# Side-chain replacements in a minibinder for a Tistrella protein

The target is the Activator of Hsp90 ATPase homologue 1/2-like C-terminal domain-containing protein from Tistrella.

Target sequence: MNVTDRIIRLKVDLAADRQTVWEALTGAQHVQAWWGRHVSLTPRAGGRLFVRGDGREQSRQVRGRVLRWSPPSALELAWADAAWPAETRVNIRLMPTPDGDTRLQLDHVGWSGFEDKARLHLMQAAERDWTARLDRLEDYLRAGDIAGTVSQAQSGGARAW

Starting binder sequence: SKEEALKKTIKFFKAMLQYNKEGLEIAKNPEKYGLLSHLFSKEDMEKGIKNFKKLIKIYEKLL

Folding the sequences together gives this model.
């Protein structure tokens, strides 16, 4: 059995520092702006996350819970879709980059409670959903960065590189 | 400018130092942090703390 076939691992570089990314991931207004109004999160250990399916994602209805909370470096969620036979875990780690930005790593684990055929199907759907969500987060942060970059250019000039 | 690049590099080293300190705390306390503790290697975090402290000292002297 290949252990990597039981883990979804995604990495993205985000155009904001770790504190800004953390706020985007955990602030209710931010989450509703980039992810959607169908999402609610209580941003603390023990807090709940709800994602109601809106037809754009493979997921139907997600109930999550904040298991671990270590701002601005890491968080862990319990993660279950109404269509799934078992609960899973999502781990997010934020690492600084030399440019003052953030690399986000997301691991979605805990698939051992799924039968092999259903597991592969559900993991593929979950990976597509996560890819889309992280693309939306990236765009959200870039749009703020683009606005900030234009403002900086108008007030002080281009970035030195 | 060279001075701006040095200051930016020092800022990054300080961010990495803090990241490694945070990671070490998480790695050392699996009862508190659960599965998150597996994302951070104690050995790697300890090495990072030592290395980035040294780099900060070196680079600050260049200012």
């Amino acid at each position: 059995m290949n252990v990597t076939d039981r883990i979804i691992r995604l990495k993205v570089d985000l155009a904001a520092d770790r504190q800004t990314v953390w706020e985007a991931l955990t602030g209710a207004q931010h989450v509703q702006a980039w992810w959607g109004r169908h999402v609610s999160l209580t941003p603390r250990a023990g807090g709940r996350l709800f994602v109601r399916g809106d037809g754009r994602e493979q997921s139907r209805q997600v109930r999550g819970r904040v298991l671990r909370w270590s701002p601005p470096s890491a968080l862990e969620l319990a993660w279950a879709d109404a269509a799934w036979p078992a609960e899973t875990r999502v781990n997010i780690r934020l690492m600084p980059t030399p440019d003052g930005d953030t690399r986000l790593q997301l691991d979605h684990v805990g698939w051992s409670g799924f039968e092999d055929k259903a597991r592969l199907h559900l993991m593929q759907a979950a990976e597509r959903d996560w890819t889309a969500r992280l693309d939306r987060l990236e765009d959200y942060l870039r749009a703020g960065d683009i606005a900030g970059t234009v403002s900086q250019a108008q007030s002080g000039g281009a970035r030195a590189w | 400018s060279k001075e701006e690049a040095l200051k930016k590099t020092i800022k990054f080293f300080k961010a990495m130092l803090q990241y490694n300190k945070e990671g070490l705390e998480i790695a050392k306390n699996p009862e508190k942090y659960g599965l998150l503790s597996h994302l951070f290697s104690k050995e790697d975090m300890e090495k990072g703390i030592k290395n980035f402290k040294k780099l900060i000292k070196i680079y600050e002297k260049l200012l």

The structures and outcomes described here are computed predictions, and none has been checked by experiment.

1. When the binder replacements tyrosine 19 to tryptophan and leucine 39 to methionine enter the starting design, predicted binding improves. In helix 1, Trp19 keeps tyrosine's contacts with target Arg93, Met95 and Pro96, gives up Arg18, and hydrogen-bonds to the backbone of Leu94. In helix 2, Leu39 rests only on target Arg93, whereas the longer, more flexible Met39 also reaches Asn91, Ile92, Gln105 and Asp107, keeping the backbone hydrogen bond to Arg93. Binder Leu35 loses touch with target Glu76. Either replacement could supply the gain, and both carry forward as the working design.

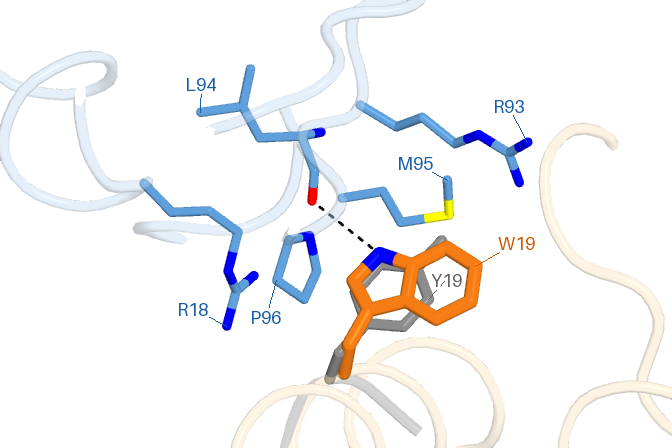
Tyrosine 19 to tryptophan, with the old side chain gray, the new one orange, and target Arg18, Arg93, Leu94, Met95 and Pro96 blue. Throughout, dashed lines are the polar contacts of just the one model drawn; only those that persist from model to model count as bonds in the text.

2. A note on isoleucine 26 to threonine with tyrosine 33 to histidine: predicted binding goes down sharply. Ile26 in helix 1 only grazes the target, and Tyr33 in the loop makes a backbone hydrogen bond to target Arg68. Both new residues hydrogen-bond to that arginine, and His33 also bonds to target Glu76. However, the binder shifts. Its Glu25 gains a salt bridge to target Arg68, but its Glu22 loses the one to target Arg18, and its Trp19 lets go of target Leu94 and Pro96. The added polar contacts apparently fail to repay those losses, and neither replacement is kept.

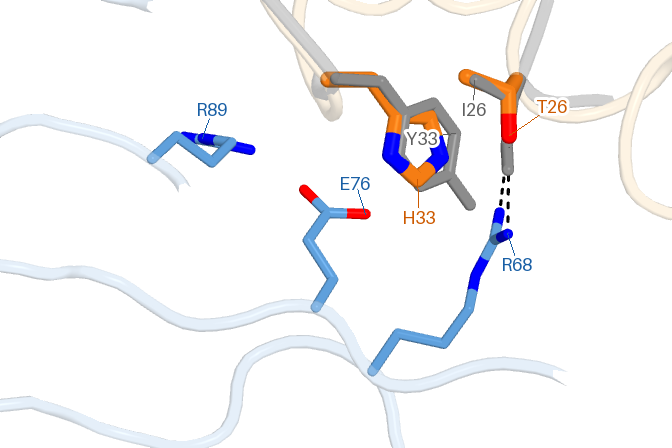
Isoleucine 26 to threonine and tyrosine 33 to histidine near target Arg68, Glu76 and Arg89, with the old binder overlaid on the new pose.

3. If phenylalanine 12 to tyrosine and tryptophan 19 to tyrosine are introduced, the predicted verdict is better binding. Tyr12 in helix 1 keeps phenylalanine's contacts with target Thr97 and Pro98 and adds Pro96, a plausible fit because aromatic rings stack well against proline. The restored Tyr19 trades the hydrogen bond to the target's Leu94 backbone for one to Arg93, and lies against Leu94, Met95 and Pro96. The credit cannot be divided, and both replacements join the working design.

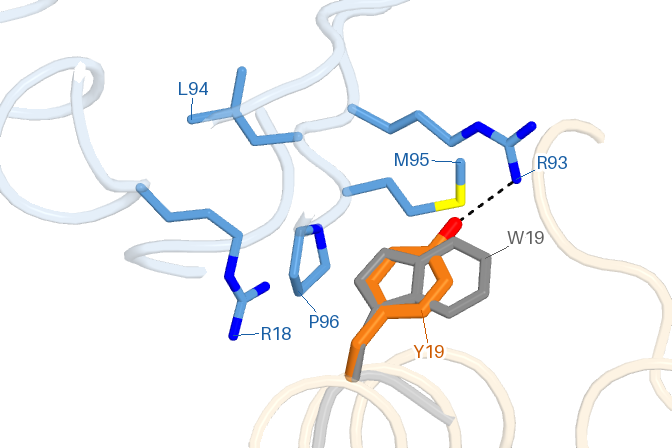
Tryptophan 19 to tyrosine beside target Arg18, Arg93, Leu94, Met95 and Pro96.

4. The asparagine 20 to serine variant outperforms the working design in predicted binding. Neither side chain at this helix 1 position holds a lasting contact with the target, so direct contacts do not explain the gain. The neighbouring binder Tyr19 now lies against target Arg93, which may mean that the smaller serine lets it settle better. Ser20 is carried forward with Tyr12, Tyr19 and Met39.

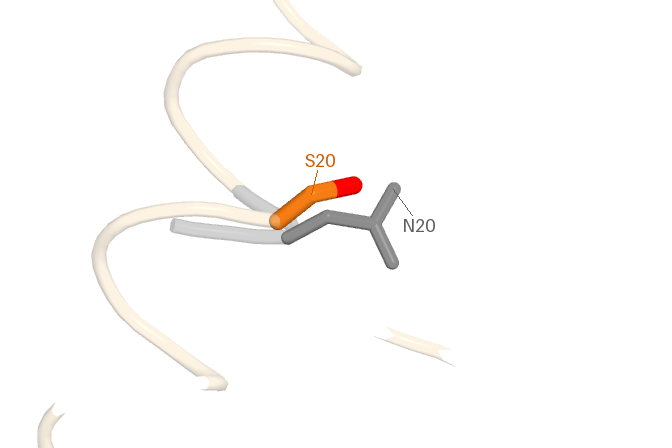
Asparagine 20 to serine, with no target residue near enough to be drawn.

5. Think of tyrosine 33 to phenylalanine with leucine 36 to tyrosine as a large downgrade to predicted binding. In the working design, the loop's Tyr33 only skims the target, while Leu36 in helix 2 nestles among target Arg68, Ala74, Leu75, Glu76 and Asn91. The new design cannot be placed reliably, so its contacts are unknown. A ring may be too bulky for leucine's site, though the loop replacement could also matter. Both are dropped.

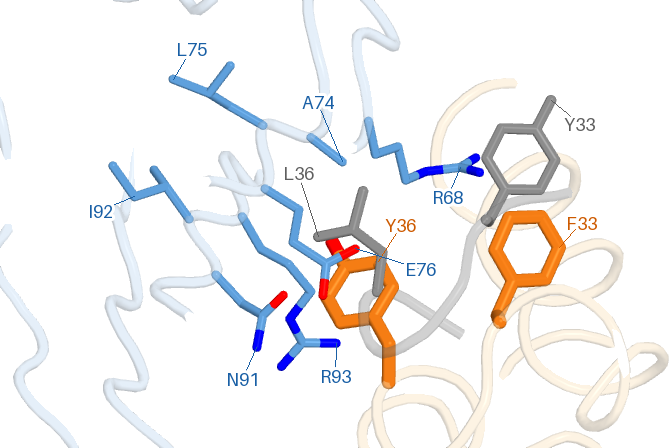
Leucine 36 to tyrosine and tyrosine 33 to phenylalanine, with target Arg68, Ala74, Leu75, Glu76 and Asn91.

6. When leucine 36 to asparagine and methionine 39 to glutamine enter the working design, modelled binding declines steeply. The original side chains spread across the target's strands, but Asn36 merely brushes target Val109, and Gln39 hardly reaches target Arg93, Gln105 and Asp107. Helix 1 also loses contacts, including that of binder Lys8 with target Asp99. Amides are costly to remove from water and probably make poor substitutes for this hydrophobic pair. The working design stands.

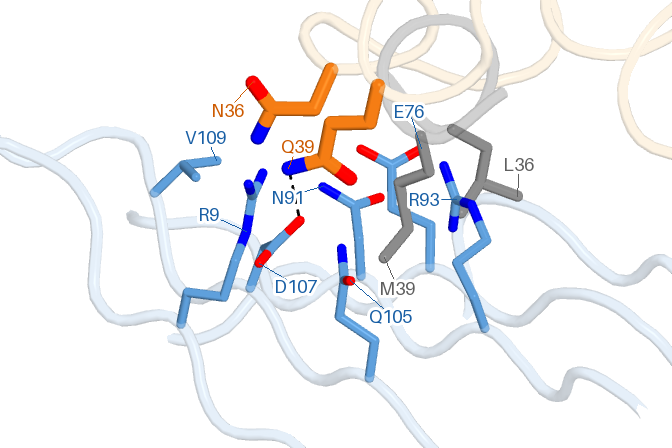
Leucine 36 to asparagine and methionine 39 to glutamine near target Asn91, Arg93, Gln105, Asp107 and Val109.

7. With glutamate 31 to isoleucine and phenylalanine 40 to leucine, both in binder loops, note that predicted binding falls a long way. Ile31 lacks even glutamate's faint contact with target Arg68. Phe40 rests on target Ala74 and Arg93, while Leu40 keeps only Arg93, and contacts elsewhere with target Arg18, Ser73 and Ile92 slip. Losing either a negative charge or an aromatic face near an arginine could hurt. Neither replacement is retained.

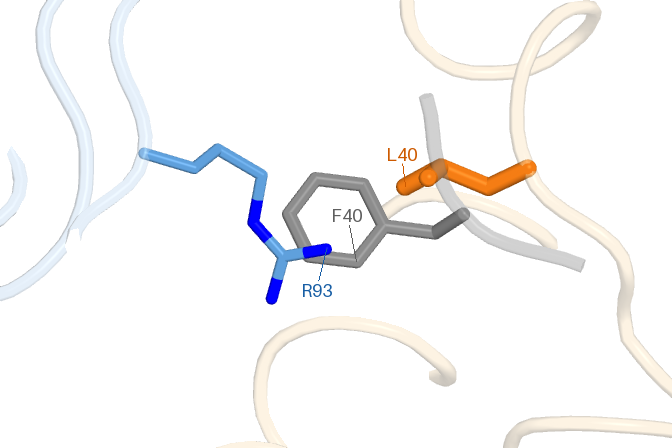
Phenylalanine 40 to leucine beside target Arg93, with the old binder overlaid on the new pose.

8. If leucine 36 to histidine is introduced, the predicted verdict is severely impaired binding. Leucine's fit around target Ala74 and Leu75 gives way to a complex too uncertain to interpret. As a lone replacement, this shows that position 36 matters in itself, and suggests that a flat, polar ring cannot stand in for a branched hydrocarbon there. Leu36 stays.

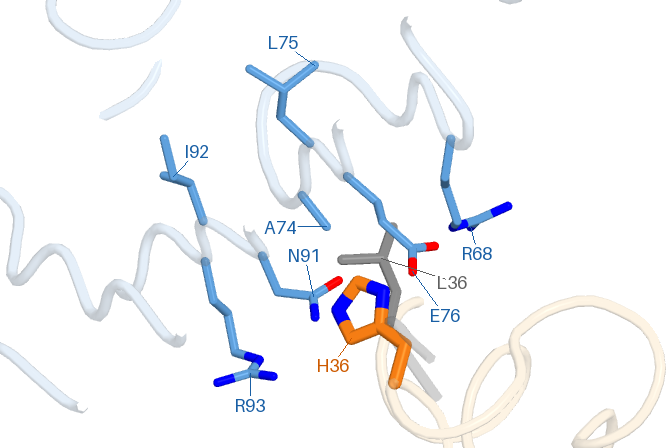
Leucine 36 to histidine among target Arg68, Ala74, Leu75, Glu76 and Asn91.

9. The variant with alanine 15 to arginine and glutamate 22 to arginine greatly underperforms the working design in predicted binding. In helix 1, Ala15 sits against target Pro96, while Glu22 forms a salt bridge with target Arg18 and a hydrogen bond with Ser73. No dependable arrangement emerges with the arginines. Charge repulsion from target Arg18 and crowding at Pro96 are both plausible causes, and the pair is discarded.

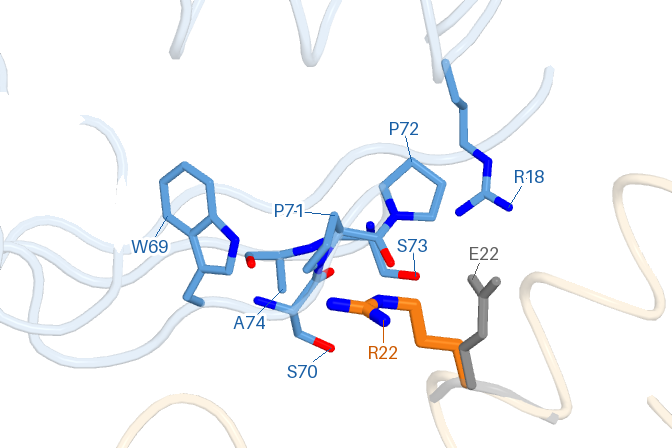
Glutamate 22 to arginine, overlaid on the earlier pose near target Arg18, Pro72 and Ser73.

10. Think of tyrosine 19 to methionine as a downgrade to predicted binding. Met19 still touches target Arg18, Met95 and Pro96, but lacks tyrosine's packing against Arg93 and Leu94 and its hydrogen bond to Arg93. Hydrophobic bulk seems to do only part of the job of a ring bearing a hydroxyl. Tyr19 remains.

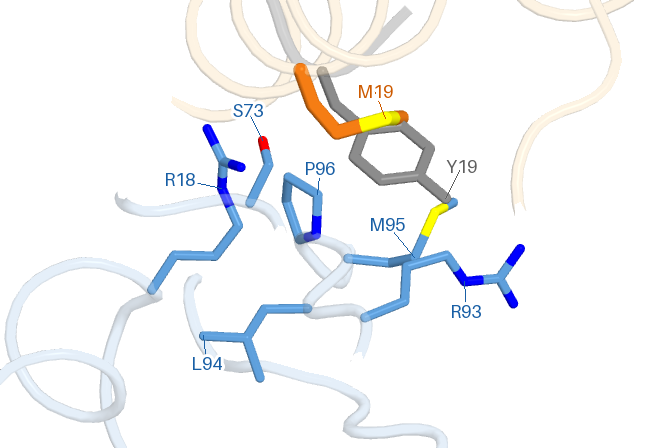
Tyrosine 19 to methionine beside target Arg18, Arg93, Leu94, Met95 and Pro96.

11. When alanine 15 to arginine and methionine 39 to arginine are introduced, computed binding declines heavily. Ala15 fits against target Pro96 and Met39 lies along target Arg93 and its neighbours, but the new design has no trustworthy placement. Arg39 might be repelled by target Arg93 despite the nearby Asp107. Arg15, shared with design 9, could equally be responsible. Neither is adopted.

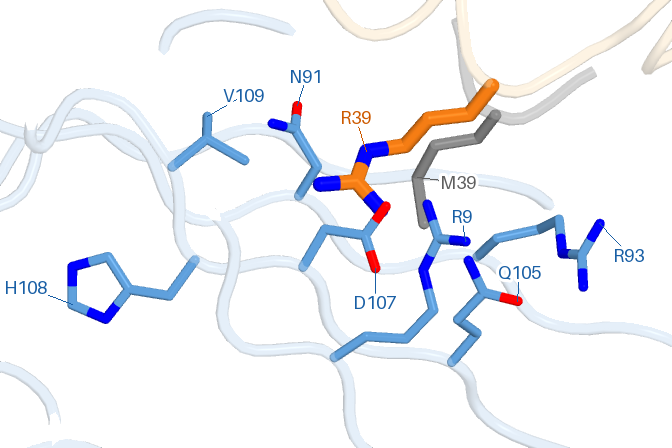
Methionine 39 to arginine, overlaid on the earlier pose near target Asn91, Arg93, Gln105 and Asp107.

12. A note on methionine 16 to valine with phenylalanine 40 to leucine: predicted binding drops greatly. Met16 in helix 1 touches target Pro96 and Phe40 covers target Ala74 and Arg93, but where their replacements sit is unresolved. Valine is shorter and less suited to a helix. Leu40 also appears in design 7, which casts suspicion on it without isolating it. The working design is unchanged.

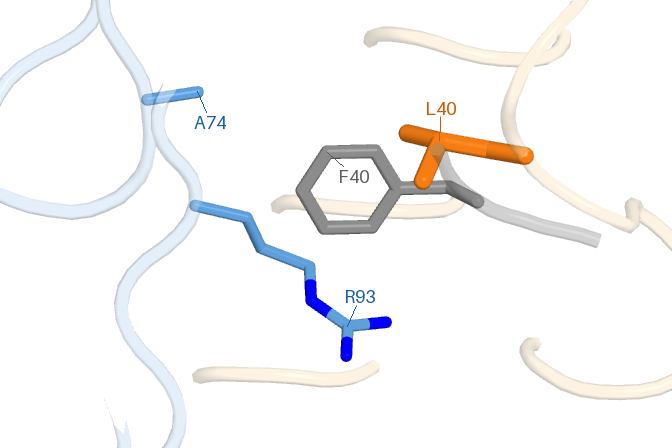
Phenylalanine 40 to leucine, overlaid on the earlier pose beside target Ala74 and Arg93.

13. If tyrosine 19 to tryptophan and glycine 34 to alanine are introduced, the prediction is much weaker binding. Trp19 keeps most of tyrosine's packing and hydrogen-bonds to the target's Leu94 backbone in place of Arg93. Ala34, like glycine, scarcely meets target Arg68 and Glu76. These contacts do not explain so large a loss. Since Trp19 is tolerated in design 1, the binder's loop may need glycine's backbone freedom, though that is not tested separately. Both are set aside.

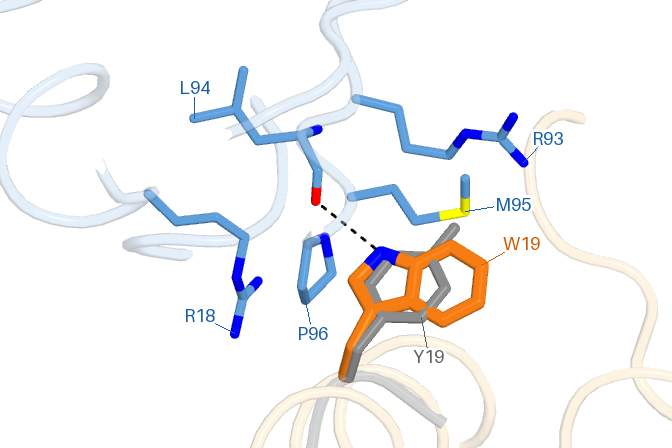
Tyrosine 19 to tryptophan against target Arg18, Arg93, Leu94, Met95 and Pro96.

14. The variant with leucine 36 to serine and methionine 39 to phenylalanine falls far short of the working design in modelled binding. Ser36 exchanges leucine's broad packing for a hydrogen bond to target Asn91. Phe39 touches target Asn91, Arg93 and Asp107, but loses Ile92, Gln105 and the backbone hydrogen bond to Arg93. Binder Leu35 gains a backbone hydrogen bond to target Glu76, while binder Tyr12 and Tyr19 lose some packing. Again, new hydrogen bonds appear not to make up for a poorer fit, and the pair is dropped.

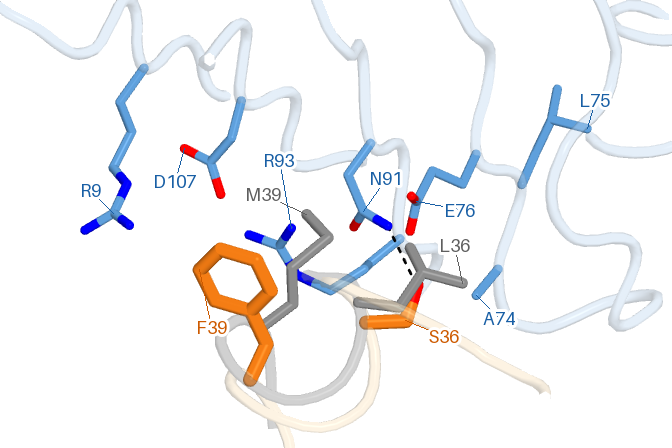
Leucine 36 to serine and methionine 39 to phenylalanine near target Ala74, Glu76, Asn91, Arg93 and Asp107.

15. Think of glutamate 22 to glutamine with leucine 35 to lysine as a major downgrade to expected binding. The modelled complex is too uncertain to give new contacts. Neutral Gln22 cannot reproduce the salt bridge to target Arg18, and Lys35 in helix 2 would put a positive charge where leucine leans on target Arg89. Either could suit this arginine-rich surface poorly, and neither goes forward.

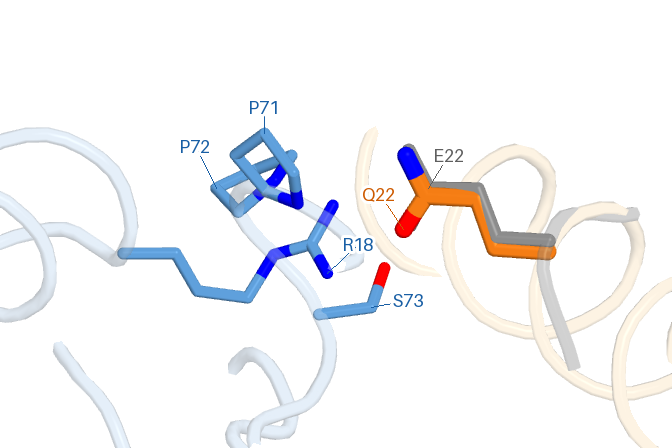
Glutamate 22 to glutamine, overlaid on the earlier pose near target Arg18, Pro71, Pro72 and Ser73.

16. When methionine 39 to aspartate is introduced, predicted binding declines sharply. Methionine spans the target strands carrying Arg93 and Asp107, whereas the aspartate design finds no reliable position. Aspartate is probably too short and polar to cover this patch, and target Asp107 may repel it, so a nearby arginine does not always favor an acid. Met39 stays.

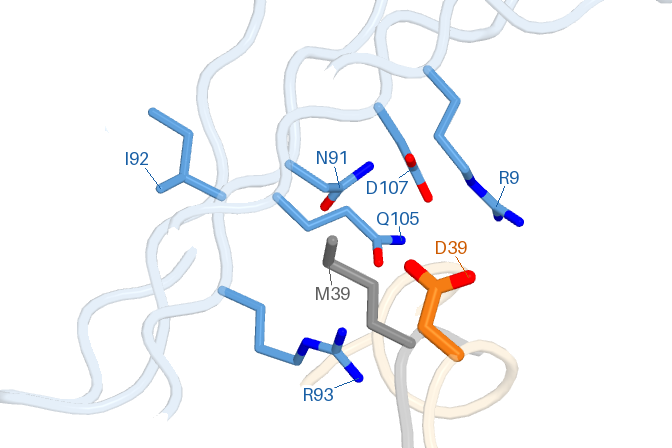
Methionine 39 to aspartate, overlaid on the earlier pose near target Asn91, Ile92, Arg93, Gln105 and Asp107.

17. With leucine 36 to phenylalanine and methionine 39 to leucine, note that predicted binding goes far down. The original pair covers the target's strands from Ala74 across to Asp107, but the new pair yields no credible complex. Both replacements are hydrophobic, so shape probably matters too: Phe36 may be too large, and Leu39 has a narrower reach in the starting design. Neither is kept.

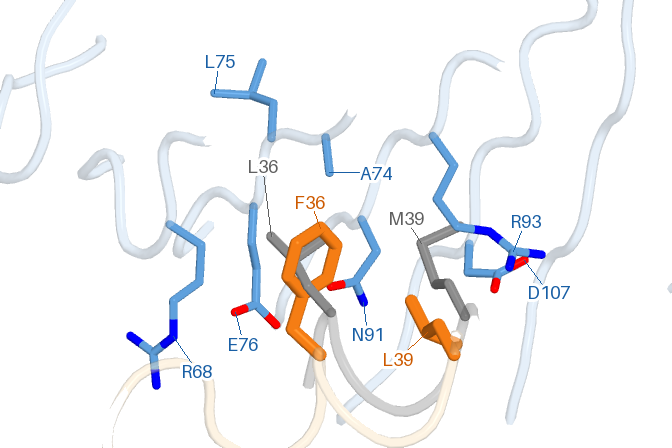
Leucine 36 to phenylalanine and methionine 39 to leucine near target Ala74, Leu75, Asn91, Arg93 and Asp107.

The best overall is design 4, which has a confidently modelled interface and is predicted to bind far better than the start. Its net replacements are phenylalanine 12 to tyrosine, asparagine 20 to serine and leucine 39 to methionine.

Final binder sequence: SKEEALKKTIKYFKAMLQYSKEGLEIAKNPEKYGLLSHMFSKEDMEKGIKNFKKLIKIYEKLL

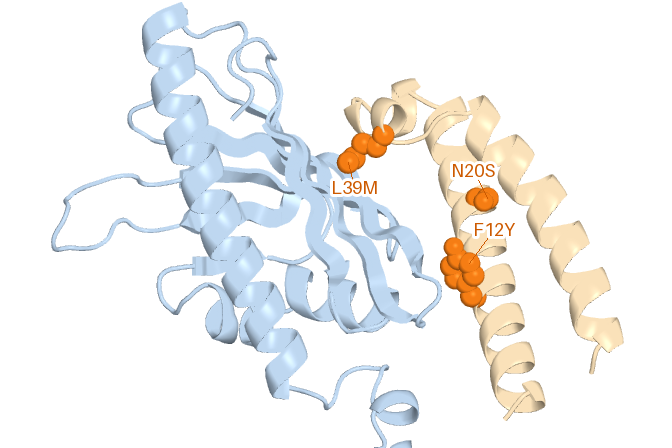
The whole final complex, with the target pale blue, the binder pale orange, and the side chains that differ from the start as orange spheres.

Along binder helix 1, the predictions favor close packing around target Pro96, supplied by aromatic Tyr12, small Ala15 and flexible Met16, with binder Lys8 resting on target Asp99. Position 19 does best in the designs with tyrosine, which both packs and hydrogen-bonds at target Arg93. Serine is preferred to asparagine at binder position 20, despite making no lasting target contact, and an acid at 22 pairs with target Arg18.

Against the target's strands, the predictions favor hydrophobic side chains of particular shapes: branched leucine at binder position 36, long methionine at 39 and, less certainly, aromatic phenylalanine at 40. Single replacements argue against methionine at 19, histidine at 36 and aspartate at 39. Paired replacements suggest, more tentatively, avoiding large rings or small polar residues at 36, added positive charge facing the target's arginines, the loss of binder Gly34, and hydrogen bonds gained at the expense of packing.